Fitting a nanobody to a PilZ domain protein

How does a binder grip a surface where greasy side chains lie among charges of both signs? It has to cover the nonpolar patches without stranding a charge or a hydrogen-bonding group away from water. That is the problem posed by this PilZ domain-containing protein from Bacillaceae. All structures and binding effects here are computed, and none is measured.

The target: MRYKREEAFRFQFRTPLEATVKIIHLNRKKQETPSFPAAIMDISPNGTKFKSPMDIAIDENQYLMEISFNLDEKSIRMLGEPVWKKSVGSHSIYGFNGLEDEQTRCEIIQALKEYSKKLYHDLKTKQ

The starting nanobody: QVQLVESGGGLVRPGGSLRLSCAASGSGVDFSNMGWYRQAPGKQRELVARIFLVGYPVYADSVKGRFTISRDNAKNAVYLQMNSLKPEDTAVYYCNAMERSEDHEEYWGQGTQVTVSS

Predicted starting complex, target first:
């Protein structure tokens, strides 16, 4: 029987969150490439779903990537690897598996909770 | 159906070495990253080391320079060479692997005990 980890939660952004992605390794070779733009559609402590106009050949190559974004005034960097791709018009949607130590995962959860509180407060005060 | 099978735990004196091994049983499984976590009694489970498909390793600060993670992608196996062991390394060590799928499925081994004692 498969043993599954329960995801604490997955947060879906109403407006995708601006991010940048940097390729750290292509196959076994370290890369020194400029970052490229992405937008995070959802996030959990273990990974993201993001979209980008950059077409990455994940079926042919192995990538290690770093996704960087700001959440609740915190700069977060997640190291991980793309695991699936769906092409949609002029862009692609990627599934991204990142594994962080337990402290970093707790920090992401805390930042998402604070972000959600501020968003709820803002909606309530503007009505 | 996939199971992670761990081996190599045991009792060792401080300064000694152990090598943990973990292999997946079953067919058709494609893993992205694999790694080792540990949990001492009364403590939170913590990351020890992980290794991405490209072979890039990440280590907890407490084990850097003493532990080495490696993987064999053809065998769906991950290894942890533990050198210069200390009493604070005493814990149950768990193998972990993430499936390359849309569901981000994660697998855990049953754990193997490592005890470092005089």
């Amino acid at each position: 029987m498969r043993y599954k980890r329960e995801e604490a939660f997955r947060f879906q952004f109403r407006t995708p969150l601006e991010a940048t992605v940097k390729i750290i390794h292509l196959n076994r070779k370290k890369q020194e490439t400029p970052s490229f733009p992405a937008a995070i559609m959802d996030i959990s402590p273990n990974g993201t779903k993001f979209k980008s106009p950059m077409d990455i050949a994940i079926d042919e190559n192995q990538y290690l990537m770093e996704i960087s974004f700001n959440l609740d005034e915190k700069s977060i960097r997640m190291l991980g690897e793309p695991v699936w791709k769906k092409s949609v018009g002029s862009h692609s949607i990627y599934g991204f598996n990142g594994l962080e130590d337990e402290q970093t995962r707790c920090e992401i959860i805390q930042a998402l909770k604070e972000y959600s509180k501020k968003l709820y407060h803002d909606l309530k005060t503007k009505q | 159906q996939v199971q992670l099978v761990e081996s190599g735990g045991g009792l060792v004196r401080p300064g000694g070495s152990l090598r943990l091994s973990c292999a997946a049983s079953g067919s058709g499984v494609d893993f992205s990253n694999m790694g080792w976590y540990r949990q001492a009694p009364g403590k939170q489970r913590e990351l020890v080391a992980r290794i991405f498909l490209v072979g890039y390793p990440v280590y907890a600060d407490s084990v850097k320079g003493r532990f080495t993670i490696s993987r064999d992608n053809a065998k769906n196996a991950v290894y942890l060479q533990m050198n210069s062991l200390k009493p604070e390394d005493t814990a149950v060590y768990y193998c972990n692997a993430m499936e390359r799928s849309e569901d981000h499925e994660e697998y855990w081994g049953q754990g193997t005990q490592v005890t470092v004692s005089s």

Numbering runs sequentially along each chain, without an antibody scheme. Mutations are always in the binder, and each variant is compared with the current lead, initially the starting nanobody.

Is Y56D+S101D predicted to give the target a stronger partner than the current lead? Result: No, a much weaker one. Binder Y56, in CDR2, lies against target H25, L64 and L79, while S101 in CDR3 only grazes target V83 and W84. The variant has no reliable pose. Placing carboxylates beside nonpolar surfaces is a plausible cause, though neither mutation is tested alone.

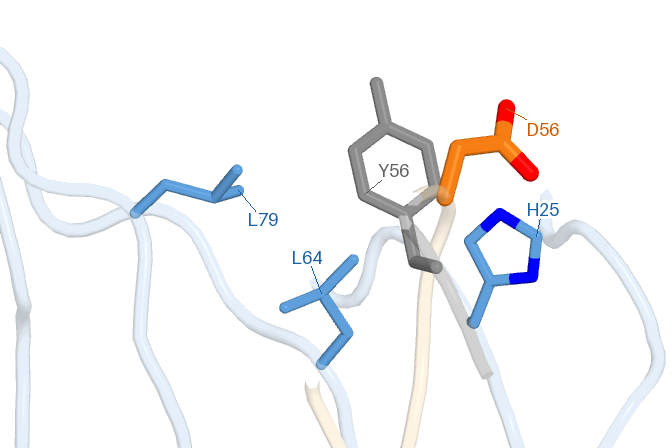
Y56D is overlaid on the earlier design's pose near target H25, L64 and L79, with the old side chain gray, the new one orange and target residues blue. In every panel, a dashed line is a polar contact in that particular model; the text follows the consensus of the predictions, so the two can differ.

What is the predicted binding consequence of S32G+E102Y? Result: Improvement. In CDR1, glycine gives up the serine's hydrogen bonds to target E81 and N97. In CDR3, tyrosine still rests on target W84 but loses the salt bridge to K86. These losses do not explain the gain. The variant becomes the current lead.

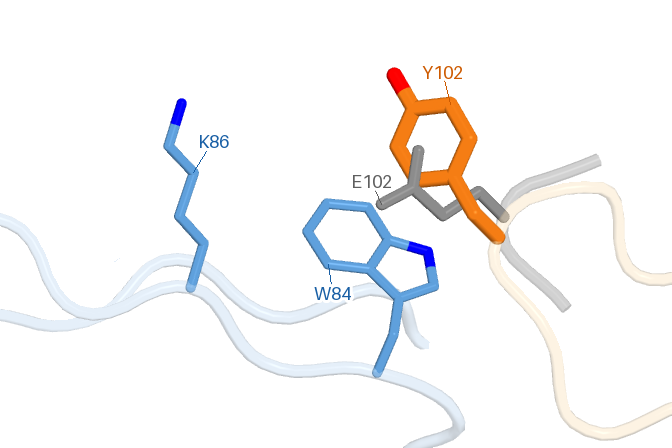
E102Y is shown with target W84 and K86.

Does Y102E+H104R leave predicted binding better or worse? Result: Better. The restored glutamate regains its salt bridge to target K86. Nearby in CDR3, H104 rested on target R5, whereas arginine makes a backbone hydrogen bond with R5 and a salt bridge to target E7, despite the like charges of R5 and R10. Either charge pair may help, and both mutations carry forward.

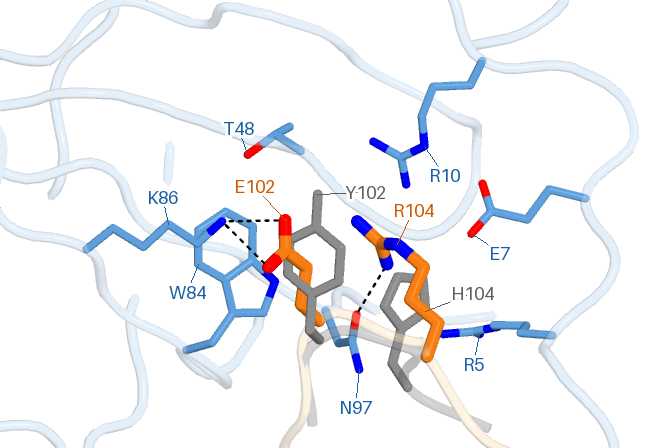
H104R and Y102E are shown with target R5, E7, R10, W84 and K86.

Would N33L be expected to make a stronger partner? Result: No, an equivalent one. Leucine at this CDR1 position keeps the backbone hydrogen bond to target E81 but loses the side-chain one, which suggests that the amide adds little here. The lead keeps N33.

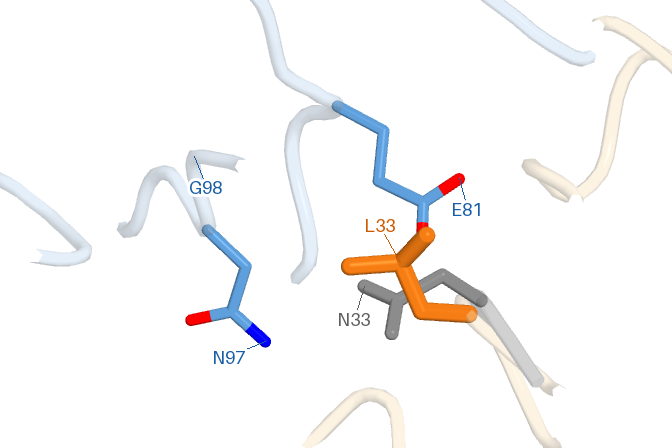
N33L is shown with target E81, N97 and G98.

What does R100H+Y107V do to predicted binding? Result: A large decline. In CDR3, histidine keeps the contact with target V83 but loses arginine's hydrogen bond to the backbone of target I58. Valine, like the tyrosine, touches target R2. Binder R104 also loses its bonds to target R5 and E7, so the shorter side chains may unsettle the loop.

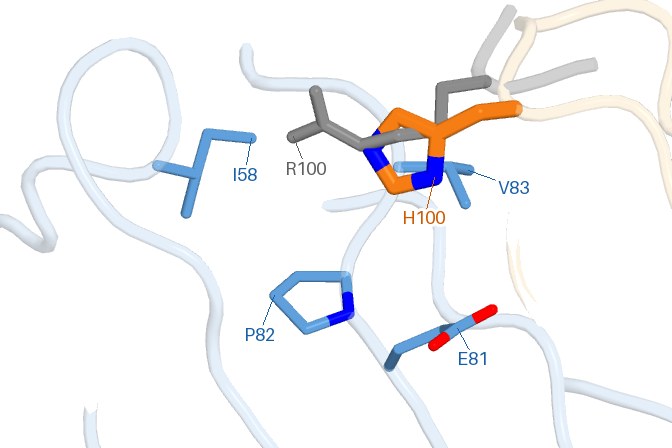
R100H is shown with target I58, P82 and V83.

Is binding predicted to be better or worse with R50K? Result: Neither; it looks about equal. This CDR2 arginine only brushes target E100, and lysine leans on target L99 instead. The charge is conserved and little seems to be at stake, so R50 stays.

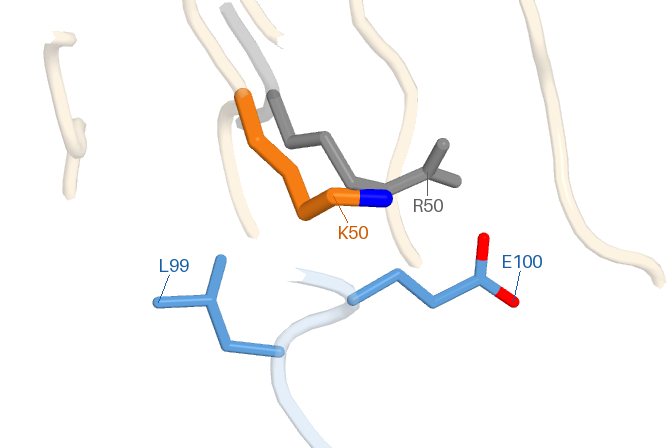
R50K is shown with target L99 and E100.

Does F52G+S101H give the target a stronger partner in the prediction? Result: No, a weaker one. The CDR2 phenylalanine covers target L64, L79, G80, E81 and L99, and glycine leaves that patch largely bare. The pose shifts, and binder N33 loses its bonds to target E81. Since position 101 makes scant contact either way, lost packing is the likelier cause.

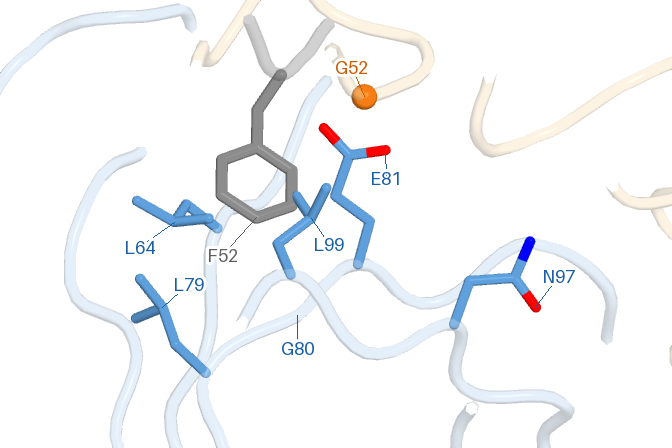
F52G is shown with target L64, L79, G80, E81 and L99.

How would you sum up the computed effect of M98F+R100F on binding? Result: A large decline. In CDR3, M98 rests on target R5, but its replacement hardly reaches the target. F100 sits against target P82 and V83 yet cannot hydrogen-bond to I58. Binder R104 again loses target R5 and E7, suggesting that the loop accommodates these rings poorly.

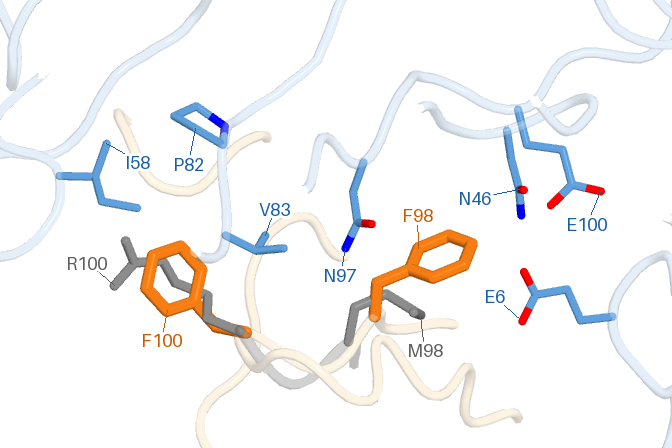
R100F and M98F are shown with target residues including I58, P82, V83 and N97.

Should we expect better or worse binding from F52L+M98V? Result: Worse. Leucine keeps target G80, E81 and L99 but lets go of L64 and L79, and valine loses methionine's contact with target R5. Binder N33 also parts from target E81. New contacts elsewhere, such as binder Y56 on target L99, apparently fail to compensate.

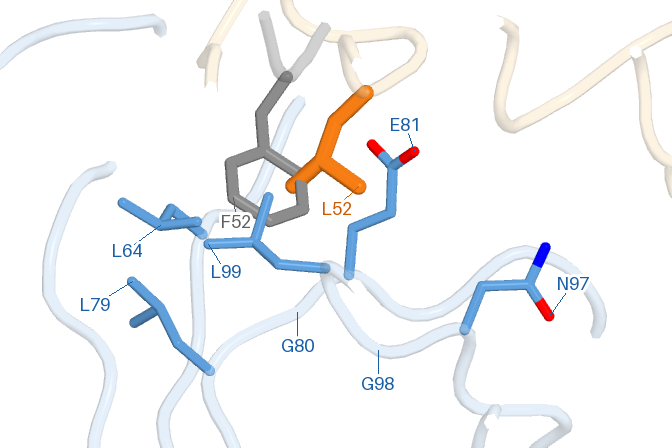
F52L is shown with target L64, L79, G80, E81 and L99.

Is L53I+R104G modelled as a stronger partner than the current lead? Result: No, an equivalent one. In CDR2, isoleucine preserves leucine's contact with target Q62 and its backbone bond to E81. Glycine abandons target R5 and E7, but also removes a positive charge from beside R5 and R10, so the effects may cancel. Neither mutation is kept.

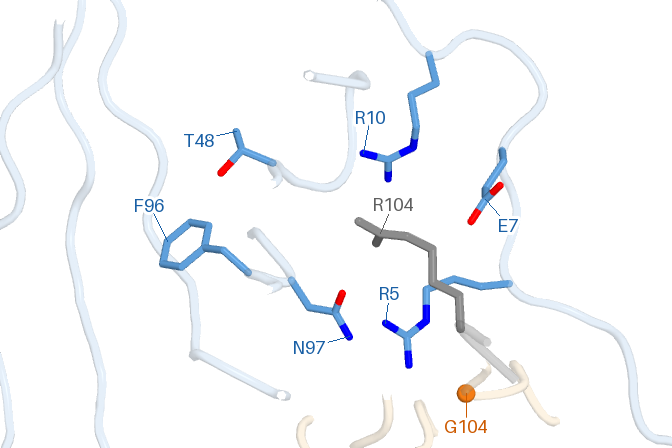
R104G is shown with target R5, E7 and R10.

What is the expected binding consequence of F52I? Result: Improvement. Isoleucine retains target L64, E81 and L99 while releasing L79 and G80. Binder Y56 gains contact with target L99, and binder V58 with target D101. Its compact, branched shape may let CDR2 settle more favorably, though similar gains accompanied leucine, so the contacts are an incomplete explanation. F52I joins the lead.

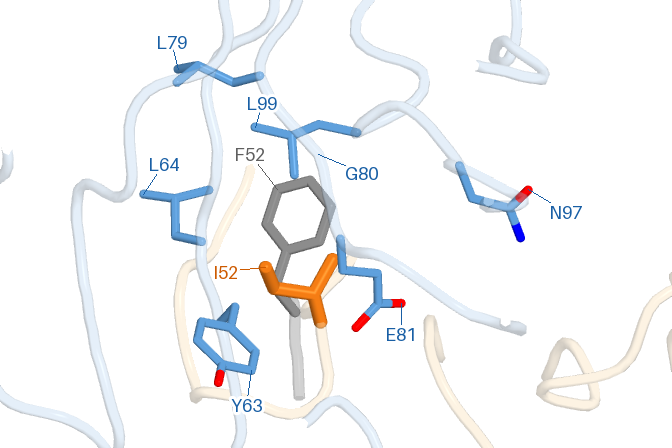
F52I is shown with target L64, L79, G80, E81 and L99.

Does L53I+V54A make modelled binding better or worse? Result: Better. I53 keeps the backbone bond to target E81 and now packs there instead of on Q62. Alanine gives up valine's contacts with target N27, Q62, Y63 and L64, but its backbone bonds to target R28 and E81. Binder G55 also bonds to target R28, and binder N33 switches to target G98 and E100. A smaller side chain may let the CDR2 backbone approach more closely, though the credit belongs to the pair. Both carry forward.

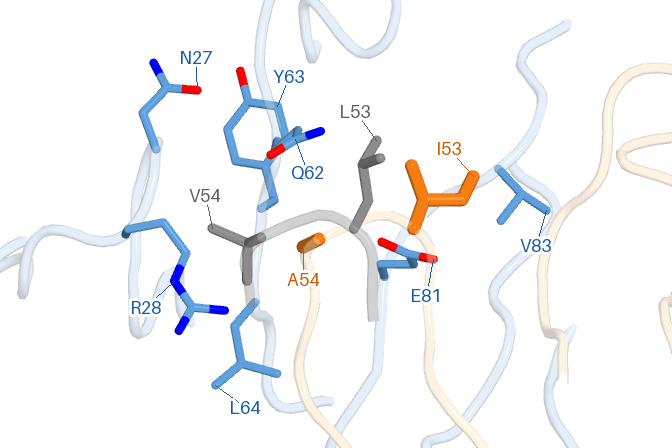
V54A and L53I are shown with target R28, Q62, L64 and E81.

Would G55N+Y56E give the target a stronger predicted partner? Result: No, a much weaker one. In the lead's CDR2, G55 bonds to target R28, while Y56 hydrogen-bonds to target H25 and lies against H25, R28 and L64. No dependable pose emerges for the variant. As with aspartate earlier, an acid probably cannot replace this ring, although losing the glycine may also matter.

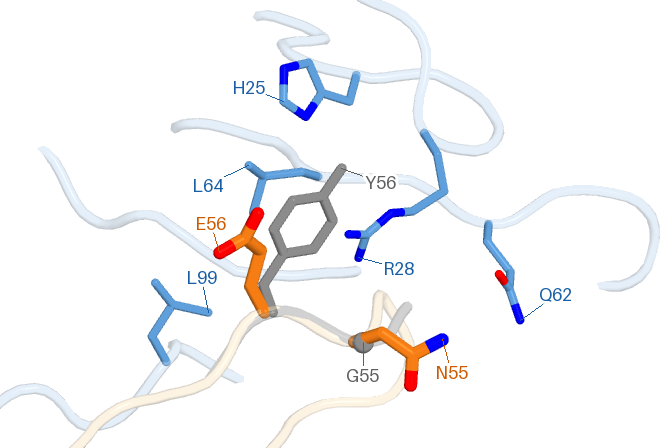
Y56E and G55N are overlaid on the earlier design's pose near target H25, R28 and L64.

What is the predicted effect of I52Y+G55Q on binding? Result: A large decline. Tyrosine keeps target E81 and L99 and adds a hydrogen bond to the backbone of target E100. Glutamine touches target R28, but the backbone bonds to it from binder positions 54 and 55 disappear, as do binder N33's bonds to target G98 and E100. Added bulk at either site may displace the loop.

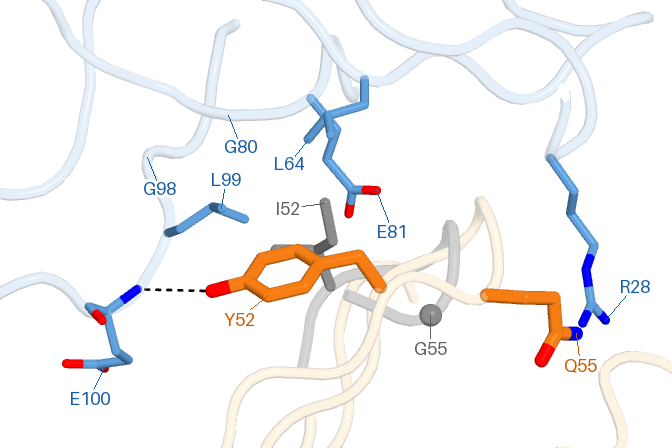
I52Y and G55Q are shown with target R28, E81, L99 and E100.

Is computed binding better or worse after I52V+Y107N? Result: Much worse. Valine touches target E81 but no longer reaches L99, and asparagine stays against target R2 without tyrosine's hydrogen bond. Binder A54 and G55 also lose target R28. Both CDR loops give something up, so the blame cannot be assigned to one mutation.

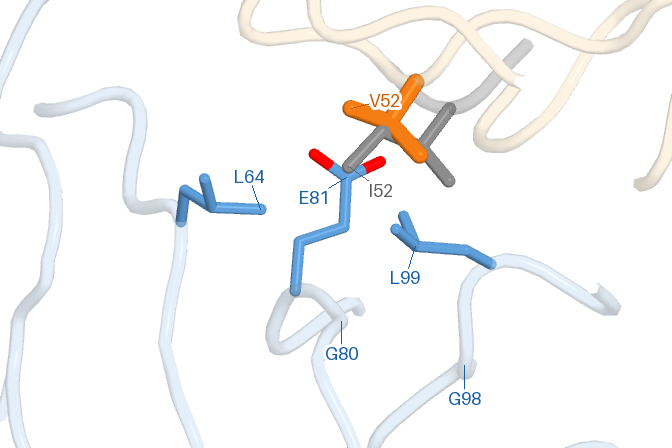
I52V is shown with target L64, E81 and L99.

The best design overall carries S32G+F52I+L53I+V54A+H104R. It has a confidently modelled interface and is predicted to bind far better than the start.

Its sequence: QVQLVESGGGLVRPGGSLRLSCAASGSGVDFGNMGWYRQAPGKQRELVARIIIAGYPVYADSVKGRFTISRDNAKNAVYLQMNSLKPEDTAVYYCNAMERSEDREEYWGQGTQVTVSS

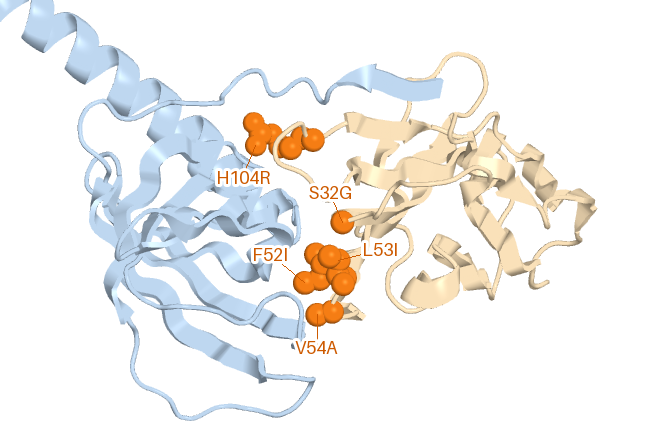
The final complex shows the target in pale blue and the binder in pale orange, with side chains that differ from the start as orange spheres.

So what does this target want? In CDR2, the predictions favor isoleucine at binder position 52, against target E81 and L99, followed by I53 and the small A54 and G55, whose backbones bond to target E81 or R28. They favor an aromatic Y56 against target H25 and L64.

In CDR3, the favored design places M98 on target R5, R100 on V83, and Y107 on R2. Its acids meet the target's bases: binder E102 pairs with target K49 and K86, E105 with R2, and E106 with R5, although the latter acids are never varied. Framework W108 rests on target Y3. Binder positions 33, 50 and 104 appear more tolerant.

The predictions argue against acids at binder position 56, larger residues at 55, glycine, valine, leucine or tyrosine at 52, and replacing M98, R100 or Y107. These warnings all come from paired mutations, so each is less certain for a single change.